Scientist: A phenylalanine on a helix stands out among the strands and loops of this site on bacterial gamma-butyrobetaine dioxygenase. The target sequence is: MITPSGTESPVRPSAIKKIGAAEIQILWSDGHLSTYRASYLRRHCRCALCVDELTGRPRLVPETIPEDLTILSVELVGQYALHFQWSDGHSTGIYPFAQLRALCPCEHCANALREDRSKGPRDAAARE

The starting nanobody, numbered sequentially, is: QVQLQESGGGLVQAGGSLRLSCAASGRTFGYFAMGWFRQAPGKEREFVAAIESLGGNTYDADSVKGRFAISRDNAKNTVYLQMNSLKPEDTAVYYCAASNRLEIDRRAEEWKYWGQGTQVTVSS

Predicted structure:
């Protein structure tokens, strides 16, 4: 379940591994294991090129992101985020660990995310 | 940001051993990949060994494989280089380095933070 329900310590990675060229795997401090395809994460980029920071509307058309996108590099940003270089040349997105944990694509987490979005989710990164 | 300070260098006979230490300041030590590079006079800085952030895999240059071992102690904010079976060609200034990249890059220009270096001299 993905919830902001009052945990005083944010979920943190215990391990992060690239799996081949197109996947990244994160073991979280809550014991959950998340596996993300590069194309999936790229489609969820919230940088100013991908989301209009004034209106919050997507600029990115997800259908333009190839399924065979690869990860050229990954950086840890402080203690809170990952920064990716994608094979399409895009490199302006920063993914906070909280965002990554919320985006876990497993069936359990995906169901919780769909329930949350029916309440009108907001892109906090775009508003800041 | 992290500050790095090497120690443990010195003069040693060929066939001998040394252990280098690199003390890191900062609270995010475990989030950095750590590495050792060396530079002999008139030569480029070359990769020696590295250990990943999170997960802990290690990598060694072919020239030192089986003789040198990198390790880290995140509780002490310290990375080590155990050097055994030392040869005169191992003589160099050894530098500790840190990177926020997830994967190890053997190219020195991809490493963000550097110590001051410690001299290792191996006499024949």
């Amino acid at each position: 379940m993905i919830t902001p329900s009052g945990t005083e310590s944010p979920v943190r990675p215990s391990a992060i591994k690239k799996i081949g060229a197109a996947e990244i795997q994160i073991l979280w401090s809550d014991g959950h294991l998340s596996t993300y395809r590069a194309s999936y994460l790229r489609r969820h980029c919230r940088c100013a090129l991908c989301v209009d920071e004034l209106t919050g509307r997507p600029r990115l058309v997800p259908e333009t992101i190839p399924e065979d996108l690869t990860i050229l590099s990954v950086e840890l940003v402080g203690q809170y985020a990952l920064h990716f270089q994608w094979s399409d040349g895009h490199s302006t997105g920063i993914y906070p660990f909280a965002q990554l944990r919320a985006l876990c694509p497993c069936e359990h987490c995906a169901n919780a995310l769909r329930e949350d979005r029916s309440k009108g989710p907001r892109d906090a990164a775009a508003r800041e | 940001q992290v500050q790095l300070q090497e120690s443990g260098g010195g003069l040693v006979q060929a066939g001998g051993s040394l252990r280098l230490s690199c003390a890191a300041s900062g609270r995010t030590f475990g989030y950095f990949a750590m590495g050792w590079f060396r530079q002999a006079p008139g030569k480029e800085r070359e990769f020696v060994a590295a250990i990943e952030s999170l997960g802990g895999n290690t990598y060694d240059a072919d020239s030192v494989k089986g003789r040198f071992a990198i390790s880290r102690d995140n509780a002490k904010n310290t990375v080590y280089l155990q050097m055994n079976s030392l040869k005169p060609e191992d003589t160099a200034v050894y530098y500790c380095a840190a990177s926020n990249r997830l994967e190890i890059d053997r190219r020195a220009e991809e490493w963000k933070y550097w110590g001051q270096g410690t001299q290792v001299t191996v006499s024949s």

Colleague: All structures and outcomes here are computed, so real binding may differ. Initially, the binder's CDR1 touches target Leu76 and Gln79, and CDR2 touches Ile16. CDR3 hydrogen-bonds to the backbone of target Val74 and Leu76 and forms salt bridges with Glu75 and Lys18.

Scientist: Is R101I with L102F, in CDR3, predicted to improve on that template?

Colleague: No, it is a large step backward. Binder Arg101 pairs with target Glu75, while Leu102 contacts Ile16 and hydrogen-bonds to Val74's backbone. The candidate has no reliable pose, so losing the charge pair is only a possible explanation.

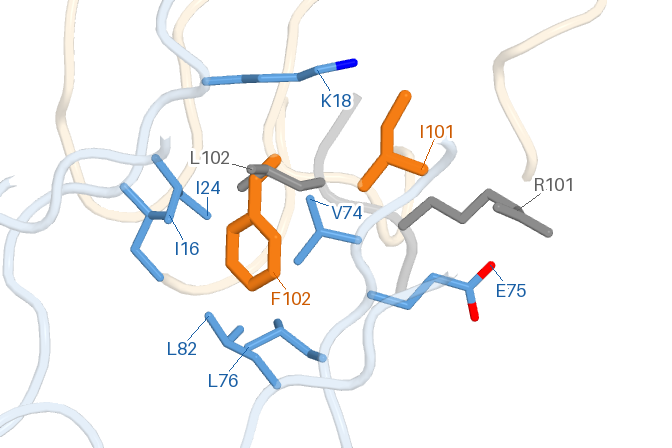
R101I and L102F near target Ile16, Val74 and Glu75, with old side chains gray, new ones orange and target residues blue. Here and below, any dashes link polar atoms that lie close in one sampled model; the description keeps to bonds found in a majority of the models.

Scientist: Should F32L in CDR1 and L54F in CDR2 go into affinity maturation?

Colleague: Yes, predicted binding improves, making this the template. Binder Leu54 reaches only target Ile16, whereas Phe54 also covers Pro13, Ser14, Ala15 and Leu76. The broad ring plausibly buries more surface. Position 32 has no steady contact either way, but could contribute indirectly.

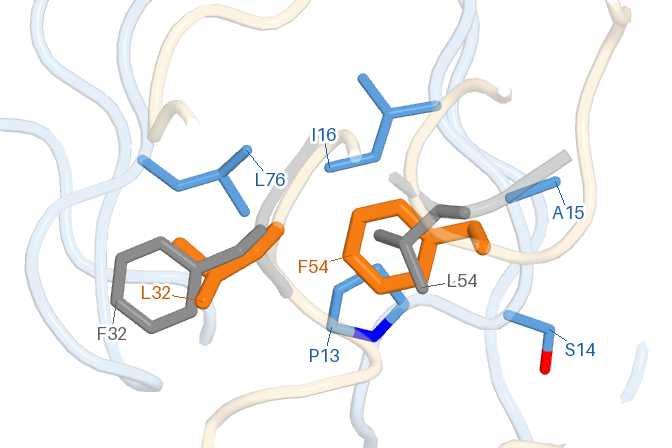
L54F and F32L, with target Pro13 through Ile16 and Leu76.

Scientist: Could F54V with E103L, in CDR2 and CDR3, cost the binder some grip?

Colleague: Yes, the predicted grip loosens greatly, with no dependable pose. Valine is much smaller than the ring it replaces, and leucine cannot keep binder Glu103's salt bridge to target Lys18. Either could matter.

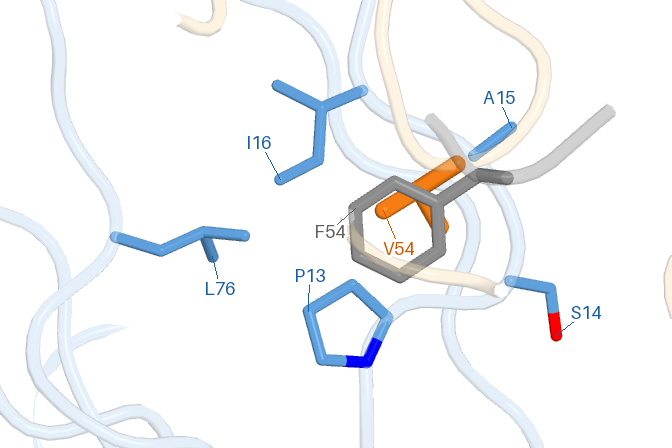
F54V, with target Pro13 through Ile16 and Leu76.

Scientist: N100T with E103G, both in CDR3, would impair recognition. True?

Colleague: True, predicted recognition suffers. Binder Thr100 keeps asparagine's backbone pairing with target Leu76 and trades another hydrogen bond there for one to Glu75. Gly103 loses the Lys18 salt bridge, which seems the likelier cost.

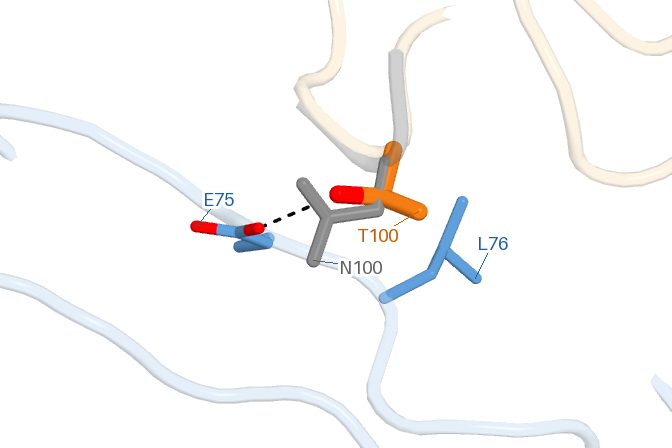
N100T, with target Glu75 and Leu76.

Scientist: With G30S in CDR1 and S53W in CDR2, would the complex be more or less stable?

Colleague: More stable, the model predicts, and this becomes the template. Binder Ser53 only grazes target Leu76, while Trp53 lies against Ile16, Val74, Glu75 and Leu82, probably filling a largely hydrophobic patch. Position 30 has no steady contact before or after. Binder Tyr31 gains target Ile16, although Asn100 loses its hydrogen bonds to Leu76.

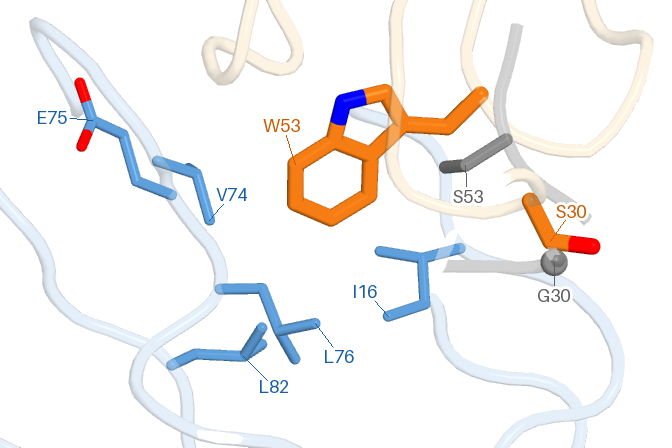
S53W and G30S, with target Ile16, Val74, Glu75 and Leu82.

Scientist: Is F54Y with R101Q expected to beat the template?

Colleague: No, it falls far behind. Binder Tyr54 keeps phenylalanine's contacts, but Gln101 only brushes target Val74 and Glu75, where arginine rests against Glu75. The pose shifts and CDR1 loses contacts. The added hydroxyl or the missing charge could be responsible.

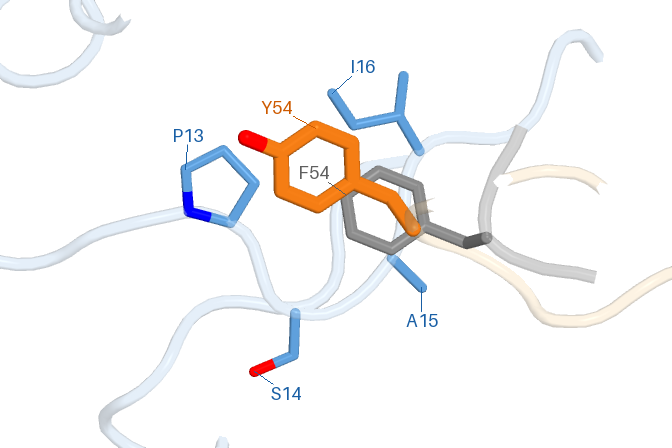
F54Y, with target Pro13 through Ile16.

Scientist: Does F54Y with T28D, in CDR1, belong in affinity maturation?

Colleague: No, predicted binding drops sharply. Binder Tyr54 hydrogen-bonds to target Ser14's backbone but gives up Pro13 and Ile16. Position 28 moves from target Leu76 to Gln79, and binder Tyr31 loses Ile16, Leu76 and Phe97. New hydrogen bonds apparently cannot replace that hydrophobic packing.

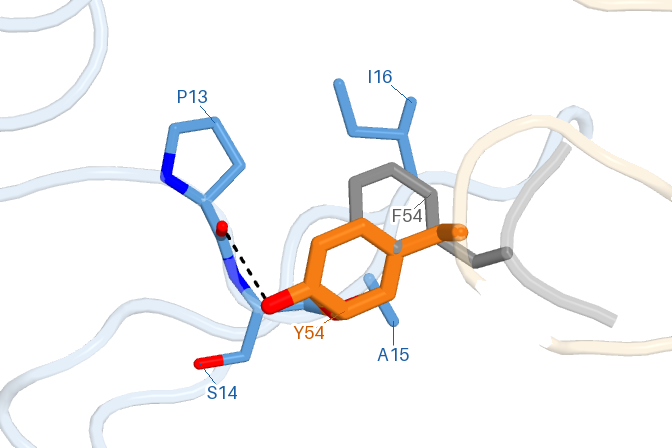
F54Y, with target Pro13, Ser14, Ala15 and Ile16.

Scientist: Could R27Y in CDR1, together with F54S, loosen the grip?

Colleague: Yes, considerably, in the prediction. Binder position 27 stays peripheral, skimming target Gly78 instead of Gln79. Ser54 keeps none of the ring's contacts and the pose shifts, suggesting serine is too small to cover this patch.

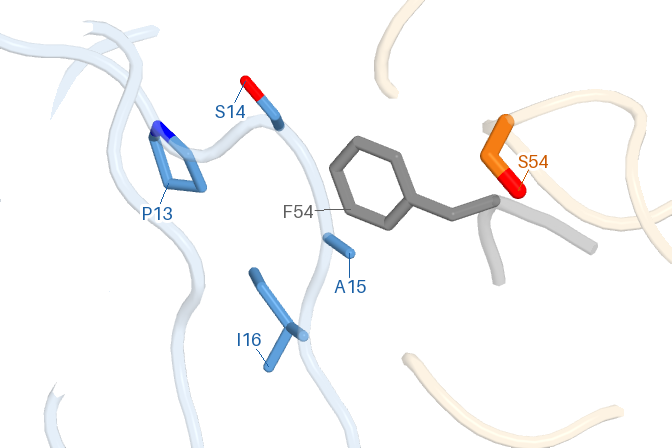
F54S, with target Pro13 through Ile16.

Scientist: F54L with L102M would impair recognition. Is that so?

Colleague: Yes, severely, according to the model. Binder Met102 adds target Ile16 and Lys17 to leucine's contacts and retains the Val74 backbone bond. However, Leu54 reaches only Ser14 and Ala15, hinting that hydrophobicity without the flat ring is insufficient.

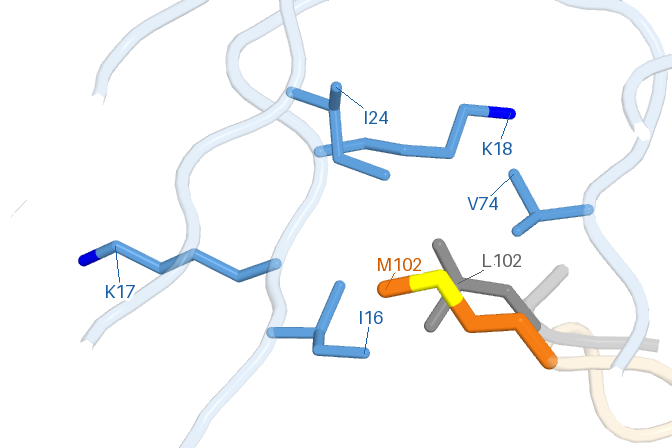
L102M, with target Ile16, Lys17, Lys18 and Val74.

Scientist: How would F54H with E103R affect the complex's stability?

Colleague: It is predicted to be far less stable, with no trustworthy pose. Histidine is smaller and more polar than binder Phe54. Arg103 would bring a positive charge toward target Lys18, where glutamate forms a salt bridge, so repulsion is plausible.

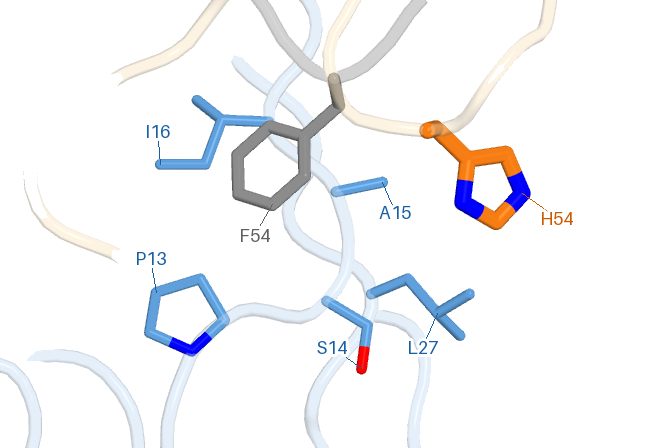
F54H, with target Pro13 through Ile16 and Leu27.

Scientist: Is L102F with E103D a predicted improvement?

Colleague: No, a step backward. Binder Phe102 adds target Ile16 and Lys17, while Tyr31 loses Ile16. Asp103 keeps the Lys18 salt bridge but loses glutamate's Ser73 contact and hydrogen bond to Val74's backbone. Reach may matter alongside charge.

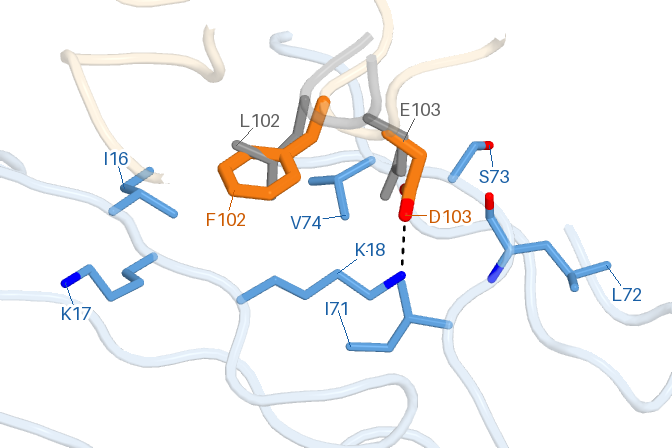
L102F and E103D, with target Ile16, Lys17, Lys18, Ser73 and Val74.

Scientist: Should W53L with N100H go forward for maturation?

Colleague: No, predicted binding weakens. Binder Leu53 touches only target Leu76, leaving tryptophan's patch around Val74 and Leu82. His100 trades asparagine's Glu75 contact for backbone pairing with Leu76, which apparently does not compensate.

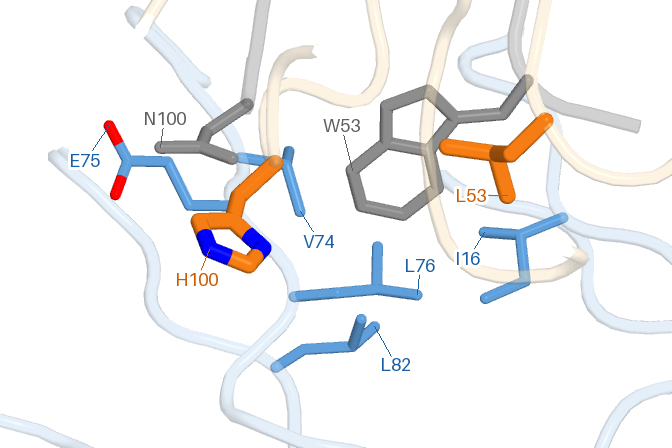
W53L and N100H, with target Val74, Glu75, Leu76 and Leu82.

Scientist: Could L32F with W53S, restoring two starting residues, cost some grip?

Colleague: Yes, the modelled grip loosens. Binder position 32 still has no steady contact, and Ser53 loses all of tryptophan's. That again points to bulk at 53, though the swaps are not separated.

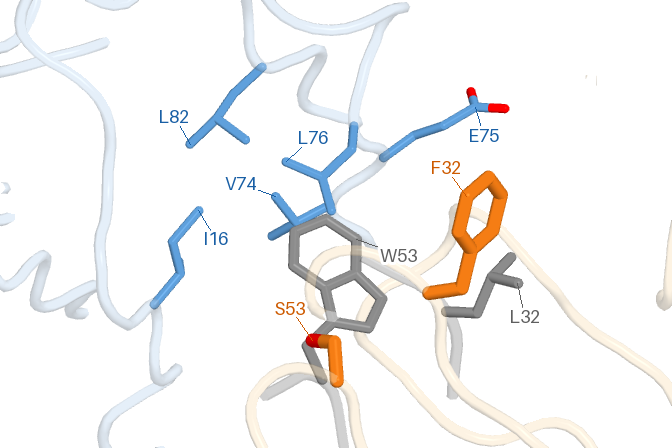
W53S and L32F, with target Ile16, Val74, Glu75 and Leu82.

Scientist: Y31L in CDR1 with N100T would impair recognition. True?

Colleague: Not true; predicted recognition holds about steady, and the template stays. Binder Leu31 keeps tyrosine's contacts with target Leu76 and Phe97 but loses Ile16. Thr100 adds hydrogen bonds to Glu75 and Leu76. Both swaps may be tolerated, or they may offset each other.

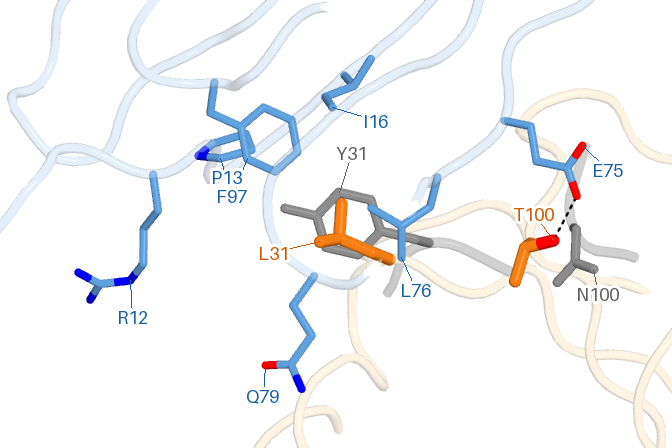
Y31L and N100T, with target Ile16, Glu75, Leu76 and Phe97.

Scientist: Would Y31S with R101N make the complex more or less stable?

Colleague: Much less stable in the prediction, and no convincing pose emerges. Serine lacks binder Tyr31's bulk against target Ile16, Leu76 and Phe97, and asparagine lacks Arg101's length and charge beside Glu75. Their effects cannot be disentangled.

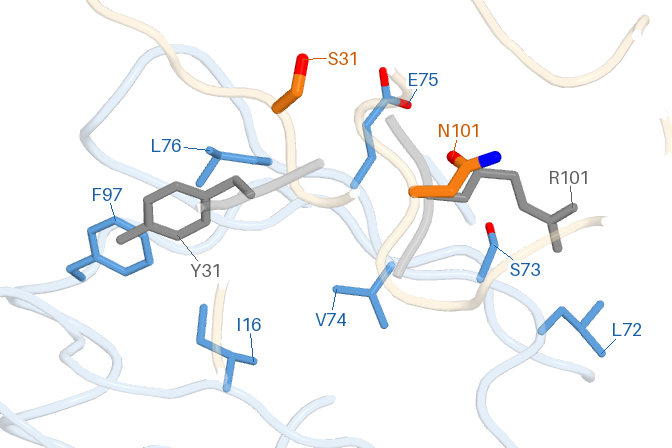
Y31S and R101N, with target Ile16, Glu75, Leu76 and Phe97.

Scientist: Which design comes out best overall?

Colleague: The template carrying G30S, F32L, S53W and L54F, predicted to bind far better than the start, with a confidently modelled interface: QVQLQESGGGLVQAGGSLRLSCAASGRTFSYLAMGWFRQAPGKEREFVAAIEWFGGNTYDADSVKGRFAISRDNAKNTVYLQMNSLKPEDTAVYYCAASNRLEIDRRAEEWKYWGQGTQVTVSS

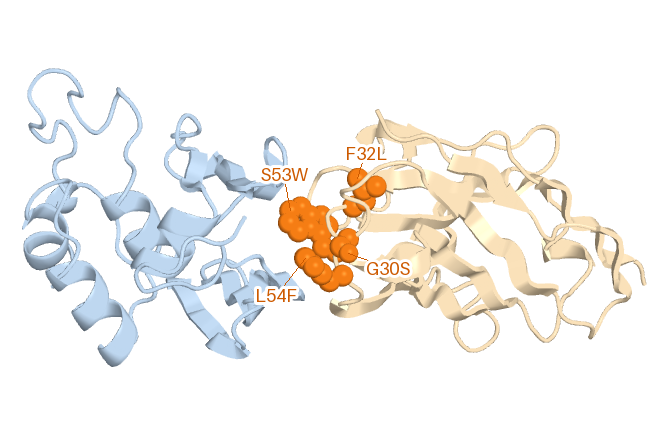
The whole final complex, with the target pale blue, the binder pale orange and side chains that differ from the start as orange spheres.

Scientist: What does this target want from a binder?

Colleague: The predictions favor two aromatics in CDR2: Trp53 against target Ile16, Val74 and Leu82, and Phe54 across Pro13 through Ile16. Binder position 31 suits a sizeable hydrophobic side chain against target Leu76 and Phe97. In CDR3, they favor Arg101 beside target Glu75, Leu102 pairing with Val74's backbone, and Glu103 reaching Lys18, while position 100 appears to accept asparagine or threonine.

Since every swap comes paired, individual preferences remain inferences. Still, the predictions argue against shrinking binder positions 53 or 54, adding polarity at 54, removing the charges at 101 or 103, or shortening Glu103.